# Nanobody mutations against a thioredoxin-like fold protein

The starting design is a 126-residue nanobody (VHH) modelled against a strand and neighbouring helix of a thioredoxin-like fold domain-containing protein from Alphaproteobacteria. All structures and changes in binding described here are computed, not measured.

Target sequence: MINVKIYCMKTHREYENVYMVIDDVLKRSRLEYRIERVTEPEELYRRRILFQPHIVINNRVVFARRCPLREEAEEILRKMKLIK

Starting nanobody: QVQLVESGGGSVQAGGSLRLSCAASGNISDFNMVGWFRQAPGKEREGVAALTVFNGGTYYADSVKGRFTVSLDNAKNTVYLQMNSLKPEDTALYYCAASNILTSSGRLYPEDVKYWGQGTQVTVSA

Modelled complex:
């Protein structure tokens, strides 16, 4: 099971880009995955998230401040042994 | 903060059709998934249909595949469930649901639902 949390306020334009990149790479995995959008300012503040989008995969922060490139997402997920 | 209000329920004879509507007070495009659950008396609430908001992907329970269609009208901020070829077994209270979680299967799970509607009754007589 791959758990993704995207910390990004509702109006932030990069949410859709991050979602598309992560979903596209994870579709090739044989593992089930879940992508949660965390939009509440209180939750971002509680976790001390200063910049967005802030992306957590299986409790590990993998990207902050920007949408990853497809190749960057593939490399990180491969290093985490979540995709081949 | 967001309210979901179902309508369109009622009584119909087997083989008939009904269209359920779910109007949202907030922007429906702010959710990852929306969908429909149902609960018959004495049974657990079960997922019926789900729609992934961003891409329009759909998921249906096996018991309703080919008969039910979930759709979204962004302009009206409303989710629909078209129910055709209704059977007595479809008799239940139908709930609209919305979630900030997208799953790889496209299935909407009750534990992931952030907002529930109050339900609309559908009764199918033989």
């Amino acid at each position: 099971m791959i758990n993704v949390k995207i910390y990004c306020m509702k109006t932030h334009r990069e949410y859709e880009n991050v979602y598309m990149v992560i979903d596209d790479v994870l579709k090739r995995s044989r593992l089930e995955y879940r992508i949660e959008r965390v939009t509440e300012p209180e939750e971002l503040y509680r976790r001390r998230i200063l910049f967005q989008p802030h992306i957590v995969i299986n409790n590990r922060v993998v990207f902050a401040r920007r949408c990853p490139l497809r190749e960057e997402a593939e490399e990180i997920l491969r290093k985490m042994k979540l995709i081949k | 903060q967001v309210q979901l209000v179902e309508s369109g329920g009622g009584s119909v004879q087997a083989g008939g059709s009904l269209r359920l509507s779910c109007a949202a007070s907030g922007n429906i495009s702010d959710f990852n998934m929306v969908g429909w659950f149902r609960q018959a008396p004495g049974k657990e609430r079960e997922g019926v249909a789900a729609l992934t908001v961003f891409n329009g992907g759909t998921y249906y329970a096996d018991s309703v595949k080919g008969r039910f269609t979930v759709s979204l009208d962004n302009a009206k901020n409303t989710v629909y469930l078209q129910m055709n070829s209704l059977k007595p077994e479809d008799t239940a209270l139908y709930y609209c649901a919305a979630s900030n979680i997208l799953t790889s299967s496209g299935r909407l799970y009750p534990e992931d639902v952030k907002y529930w509607g109050q339900g609309t009754q559908v009764t199918v007589s033989a």

Numbering runs sequentially along each chain, without an antibody scheme. Residues belong to the nanobody unless assigned to the target.

CDR3 lies along the strand, where N100, L102 and S104 form backbone hydrogen bonds with target R37, I35 and Y33, respectively. I101 rests against target R34 and E36, and L102 against target Y19 and I35. In CDR2, F54 covers target E16, Y19 and M20 on the helix, while N32 in CDR1 hydrogen-bonds to the backbone of target I35. Salt bridges join D30, D112 and K114 to target K10, R34 and E40, respectively.

Each round mutates the parent, meaning the best design so far.

## Round 1

S29Y/F54V/L102W is predicted to destabilize the complex. Y29 reaches target H12, but the smaller V54 loses target M20, and the bridge from D30 to target K10 disappears. W102 keeps leucine's contacts. Reduced helix coverage may contribute, though no mutation is tested alone. The parent stays.

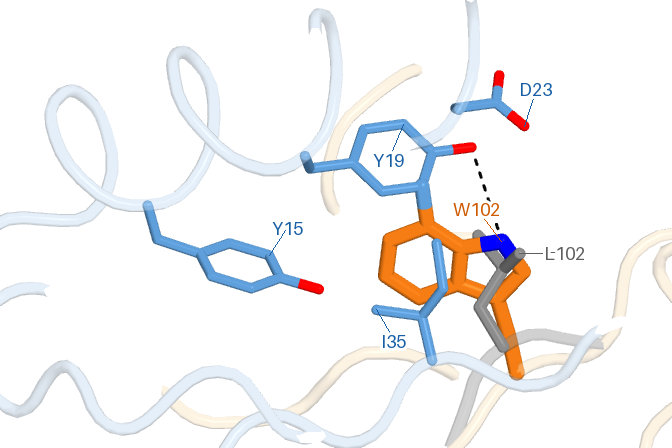
L102W beside target Y15, Y19, D23 and I35, with the old side chain gray, the new one orange and target residues blue. The close-ups each come from a single predicted structure, whose polar contacts are dashed; some don't hold up in repeat predictions, and the text doesn't count them.

## Round 2

Predicted affinity for the P110E/E111R variant stays about the same. Neither CDR3 position holds a steady target contact in the parent. R111 brings a positive charge near target R34, a repulsion perhaps offset by new N32 contacts with target Y19 and R37. Neither mutation is kept.

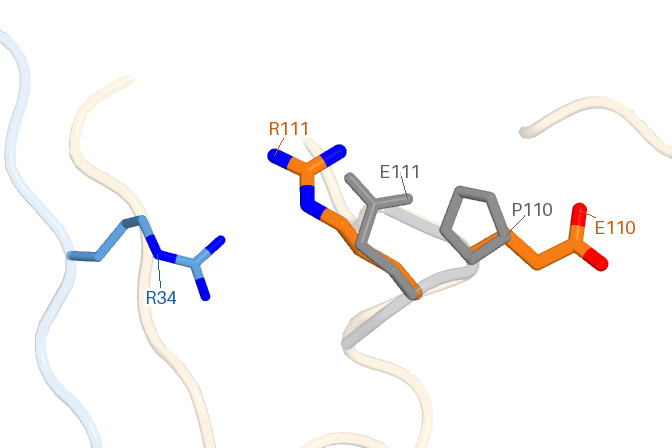
E111R and P110E with target R34.

## Round 3

The L102N/E111S variant's modelled engagement with the target likely intensifies, making it the parent. N102 gives up packing against target I35 but keeps the backbone bond and its contact with target Y19. S111 makes no steady contact. D30 trades its salt bridge for a backbone hydrogen bond with target H12, and N32 gains target Y15. A polar residue may suit position 102, although the pair shares the credit.

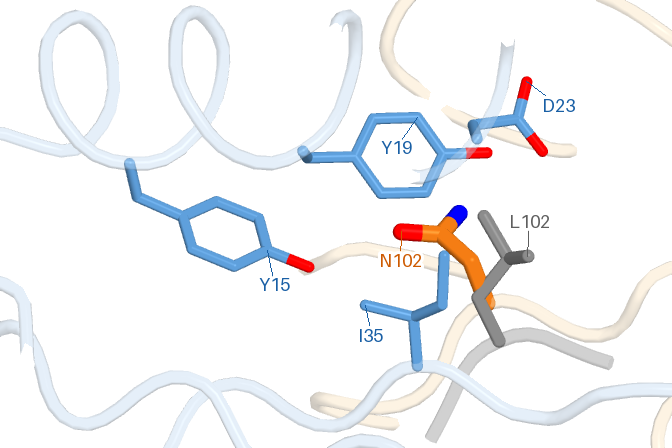
L102N among target Y15, Y19, D23 and I35.

## Round 4

F31L is predicted to stabilize the complex and is carried forward. Both side chains at this CDR1 position only graze target H12, so the contacts do not explain the gain.

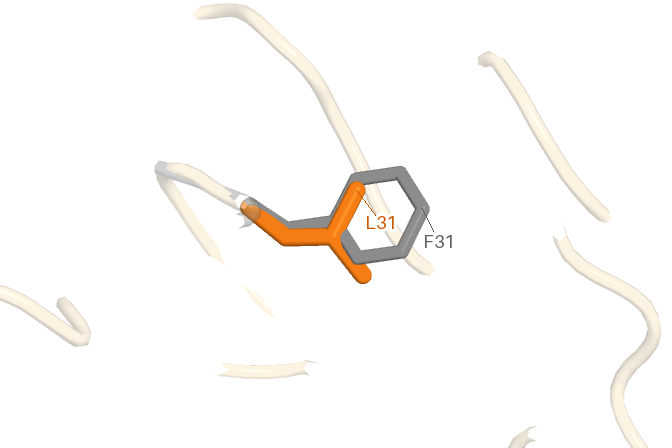
F31L, with no target residue near enough to draw.

## Round 5

Predicted affinity for the S29N/N100S/N102S variant goes up, and it becomes the parent. Both serines preserve the strand pairing, and S102 adds a hydrogen bond to target Y19, while position 100 loses an extra bond to target R37. N29 settles against target H12, N32 meets target Y19, and D30 switches to target R37, forming a salt bridge. The small hydroxyl side chain at 102 plausibly fits well between strand and helix.

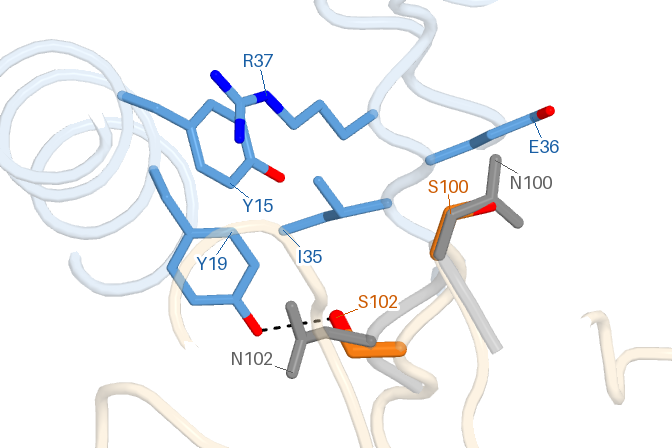
N102S and N100S with target Y15, Y19, I35, E36 and R37.

## Round 6

The S102L variant's modelled engagement fades sharply, so serine stays. Leucine packs against target I35 but loses both the hydrogen bond and the packing with target Y19. D30 also releases target R37, and F54 leaves target Y15. Added hydrophobic bulk appears a poor exchange for serine's polar contact.

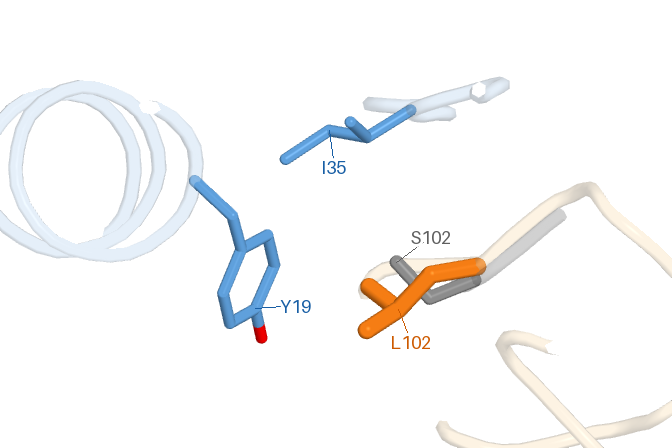
S102L with target Y19 and I35.

## Round 7

N27I/S102D is predicted to destabilize the complex severely and is dropped. In the parent, N27 only brushes target H12, while S102 bonds to target Y19. The variant cannot be placed reliably, so its contacts are unknown. Burying a charge at 102 is one possible cost.

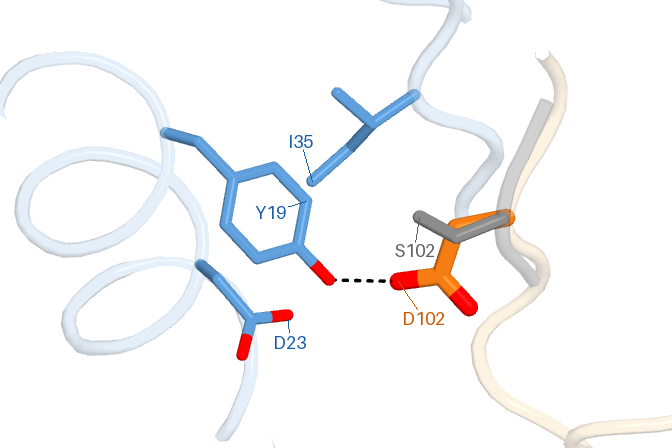
S102D with target Y19, D23 and I35.

## Round 8

Predicted affinity for the D30Q/N32S/I101Y variant falls steeply, and the parent stands. The mutations remove the charge that pairs with target R37, shorten a side chain bonded to target Y15 and I35, and enlarge the one against target R34 and E36. No dependable structure emerges to show which matters.

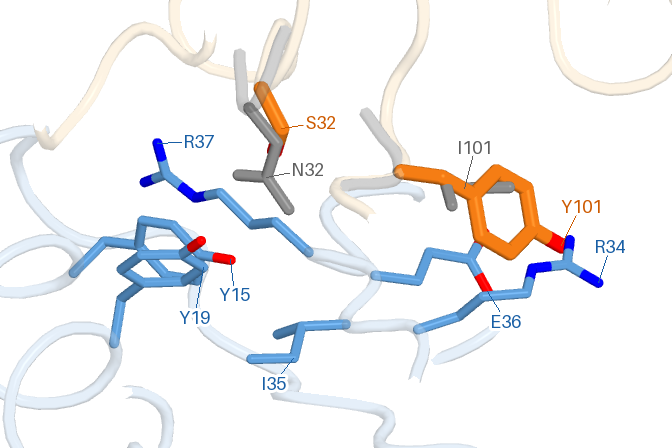
N32S and I101Y with target Y15, Y19 and R34 through R37.

## Round 9

The S104T variant's modelled engagement weakens greatly, so it is set aside. Threonine keeps serine's packing with target E32 and Y33 and its hydrogen bonds to the latter. Only the packing of N32 against target Y15 is lost. The extra methyl may strain the fit, but the contacts hardly explain so large an effect.

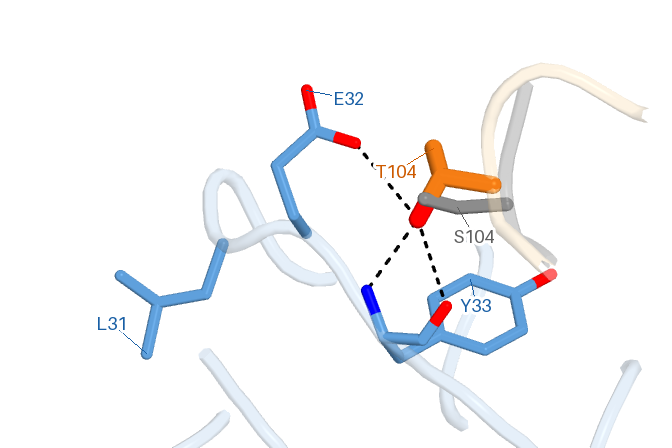
S104T beside target L31, E32 and Y33.

## Round 10

D30W/I101M/S104K is expected to destabilize the complex and is not kept. W30 exchanges a salt bridge for packing against target M9, R37 and T39, while M101 retains isoleucine's partners. K104 reaches the backbone of target S29 and L31 but loses serine's side-chain bond to target Y33. The new contacts seemingly fail to repay the polar ones lost.

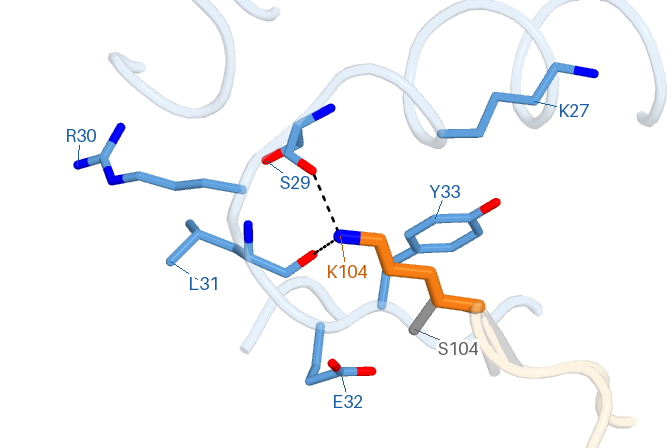
S104K with target K27 and S29 through Y33.

## Round 11

Predicted affinity for the S104A variant goes down, and serine is retained. Alanine preserves the packing and strand pairing but has no hydroxyl to bond with the backbone of target Y33. That bond probably helps, although threonine keeps it and fares worse, suggesting that shape matters too.

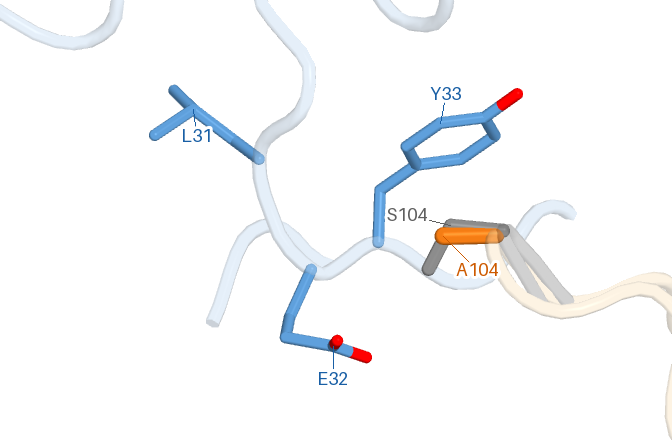
S104A beside target L31, E32 and Y33.

## Round 12

The S100N/S102Q variant's modelled engagement drops heavily, leaving the parent in place. N100 adds hydrogen bonds to target E36 and R37, but Q102 loses the one to target Y19. CDR1 also sheds contacts with target H12, Y15 and R37. Glutamine, though polar, may be too long here.

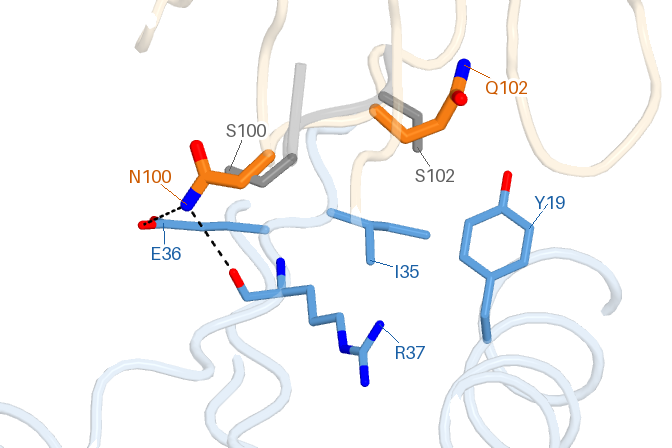
S102Q and S100N with target Y19, I35, E36 and R37.

## Round 13

N29S/D30Y/S102H is predicted to destabilize the complex greatly and is discarded. S29 makes a backbone hydrogen bond with target H12, and Y30 replaces a salt bridge with packing against target R37 and T39. H102 touches target Y19 without bonding to it, while N55 loses target M20 and D23. The larger rings may shift the nanobody on the helix.

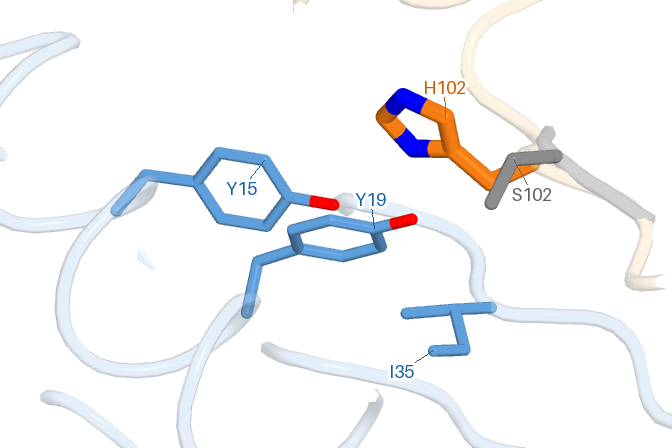
S102H with target Y15, Y19 and I35.

## Round 14

Predicted affinity for the N29S/L31F/S100N variant goes up, and it becomes the parent. All three mutations restore starting residues. S29 keeps contact with target H12, F31 has no steady partner, and N100 adds packing against target R37, which may help.

This design differs from the round 3 variant only by N102S, so the net gain since then belongs to that serine. It also suggests that Q102 is the liability in round 12.

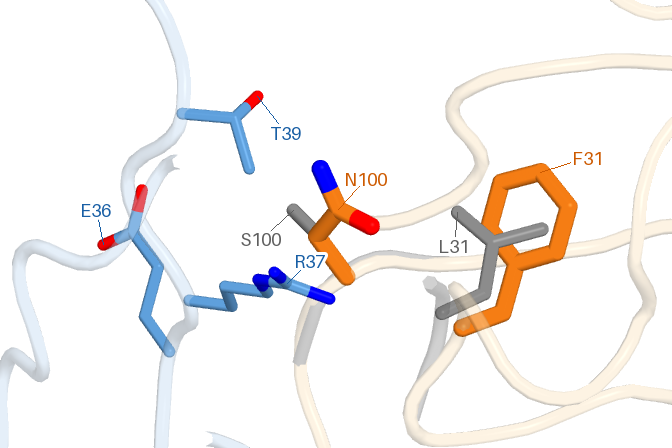
S100N and L31F with target E36, R37 and T39.

## Round 15

The N32D/F54G/N55Y variant's modelled engagement fades drastically, and the parent remains. D32 forms a salt bridge with target R37 but gives up target Y15, Y19 and I35. Glycine lacks the ring that spans target Y15, E16, Y19 and M20, and Y55 loses target M20 and D23. Losing this hold on the helix is the likely cause.

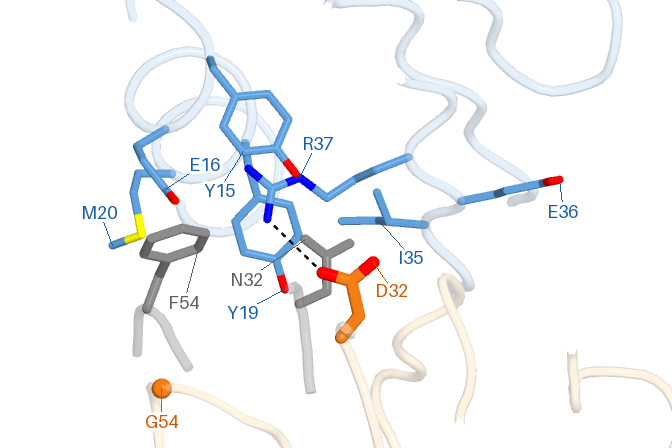
N32D and F54G with target Y15, E16, Y19, M20 and I35 through R37.

## Round 16

N32F/T52F/S102Y is computed to destabilize the complex severely and is not adopted. F32 packs against target Y19, I35 and R37 but cannot make asparagine's hydrogen bonds. F52, like threonine, only skims target Y19. Y102 moves onto target Y33 and I35, and F54 loses most of its helix contacts. The added aromatics probably crowd the interface.

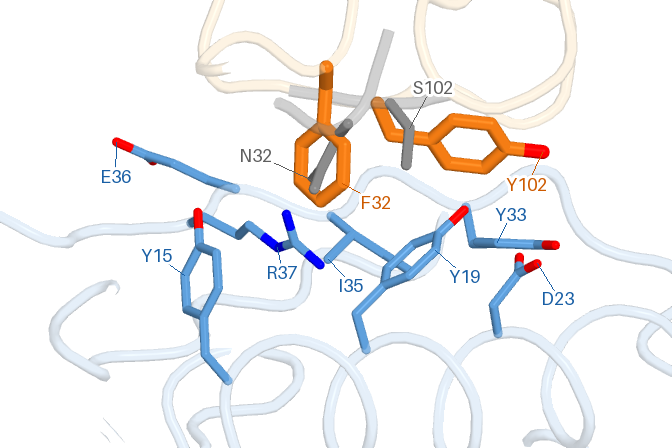
N32F and S102Y with target Y15, Y19, D23, Y33 and I35 through R37.

## Round 17

Predicted affinity for the N32I/S104I/K114L variant falls far below that of the parent, which is kept. These hydrophobic side chains cannot reproduce the hydrogen bonds to target Y15, I35 and Y33 or the salt bridge to target E40. That loss is a plausible cause, but the variant's placement is too uncertain to confirm it.

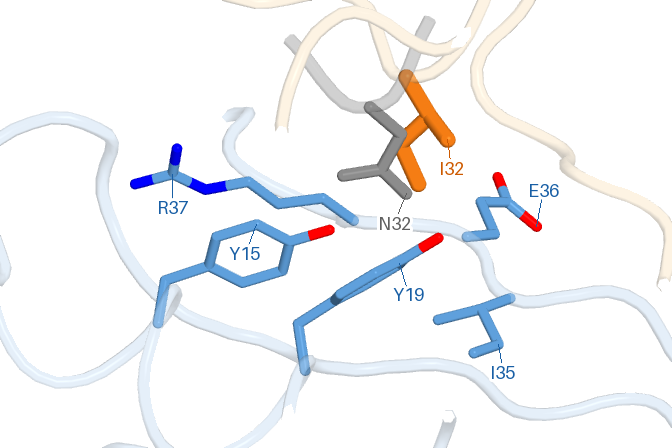
N32I with target Y15, Y19, I35, E36 and R37.

## The final design and what the target favors

The round 14 design is the best overall, with far better predicted binding than the start. Its only net mutations are L102S and E111S.

Final nanobody: QVQLVESGGGSVQAGGSLRLSCAASGNISDFNMVGWFRQAPGKEREGVAALTVFNGGTYYADSVKGRFTVSLDNAKNTVYLQMNSLKPEDTALYYCAASNISTSSGRLYPSDVKYWGQGTQVTVSA

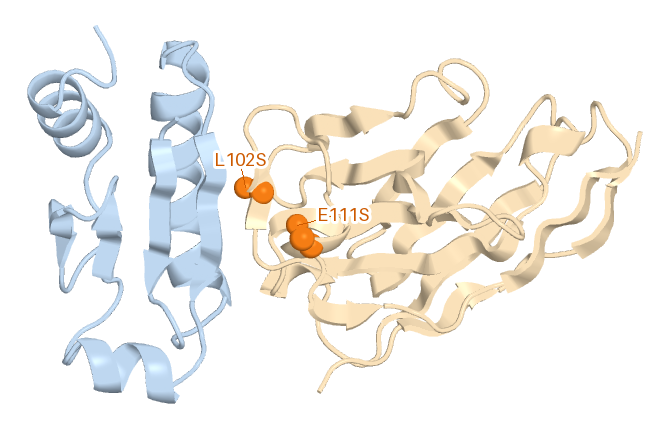
The final complex, with the target pale blue, the nanobody pale orange and the side chains changed by L102S/E111S as orange spheres.

The predictions favor a CDR3 whose backbone pairs with target R37, I35 and Y33 through positions 100, 102 and 104. The clearest side-chain preferences are serine at 102, bonding to target Y19, and serine at 104, bonding to the backbone of target Y33.

The best model also keeps N32 linking helix and strand, aromatic F54 across the helix, polar N55 at target D23 and I101 against target E36. D112 and K114 supply charges opposite target R34 and E40. Support for these is less direct, since none is mutated alone.

The predictions argue against bulky residues at 102, against enlarging serine 104 or removing its hydroxyl, and against combinations that put a charge at 102 or replace N32 or F54.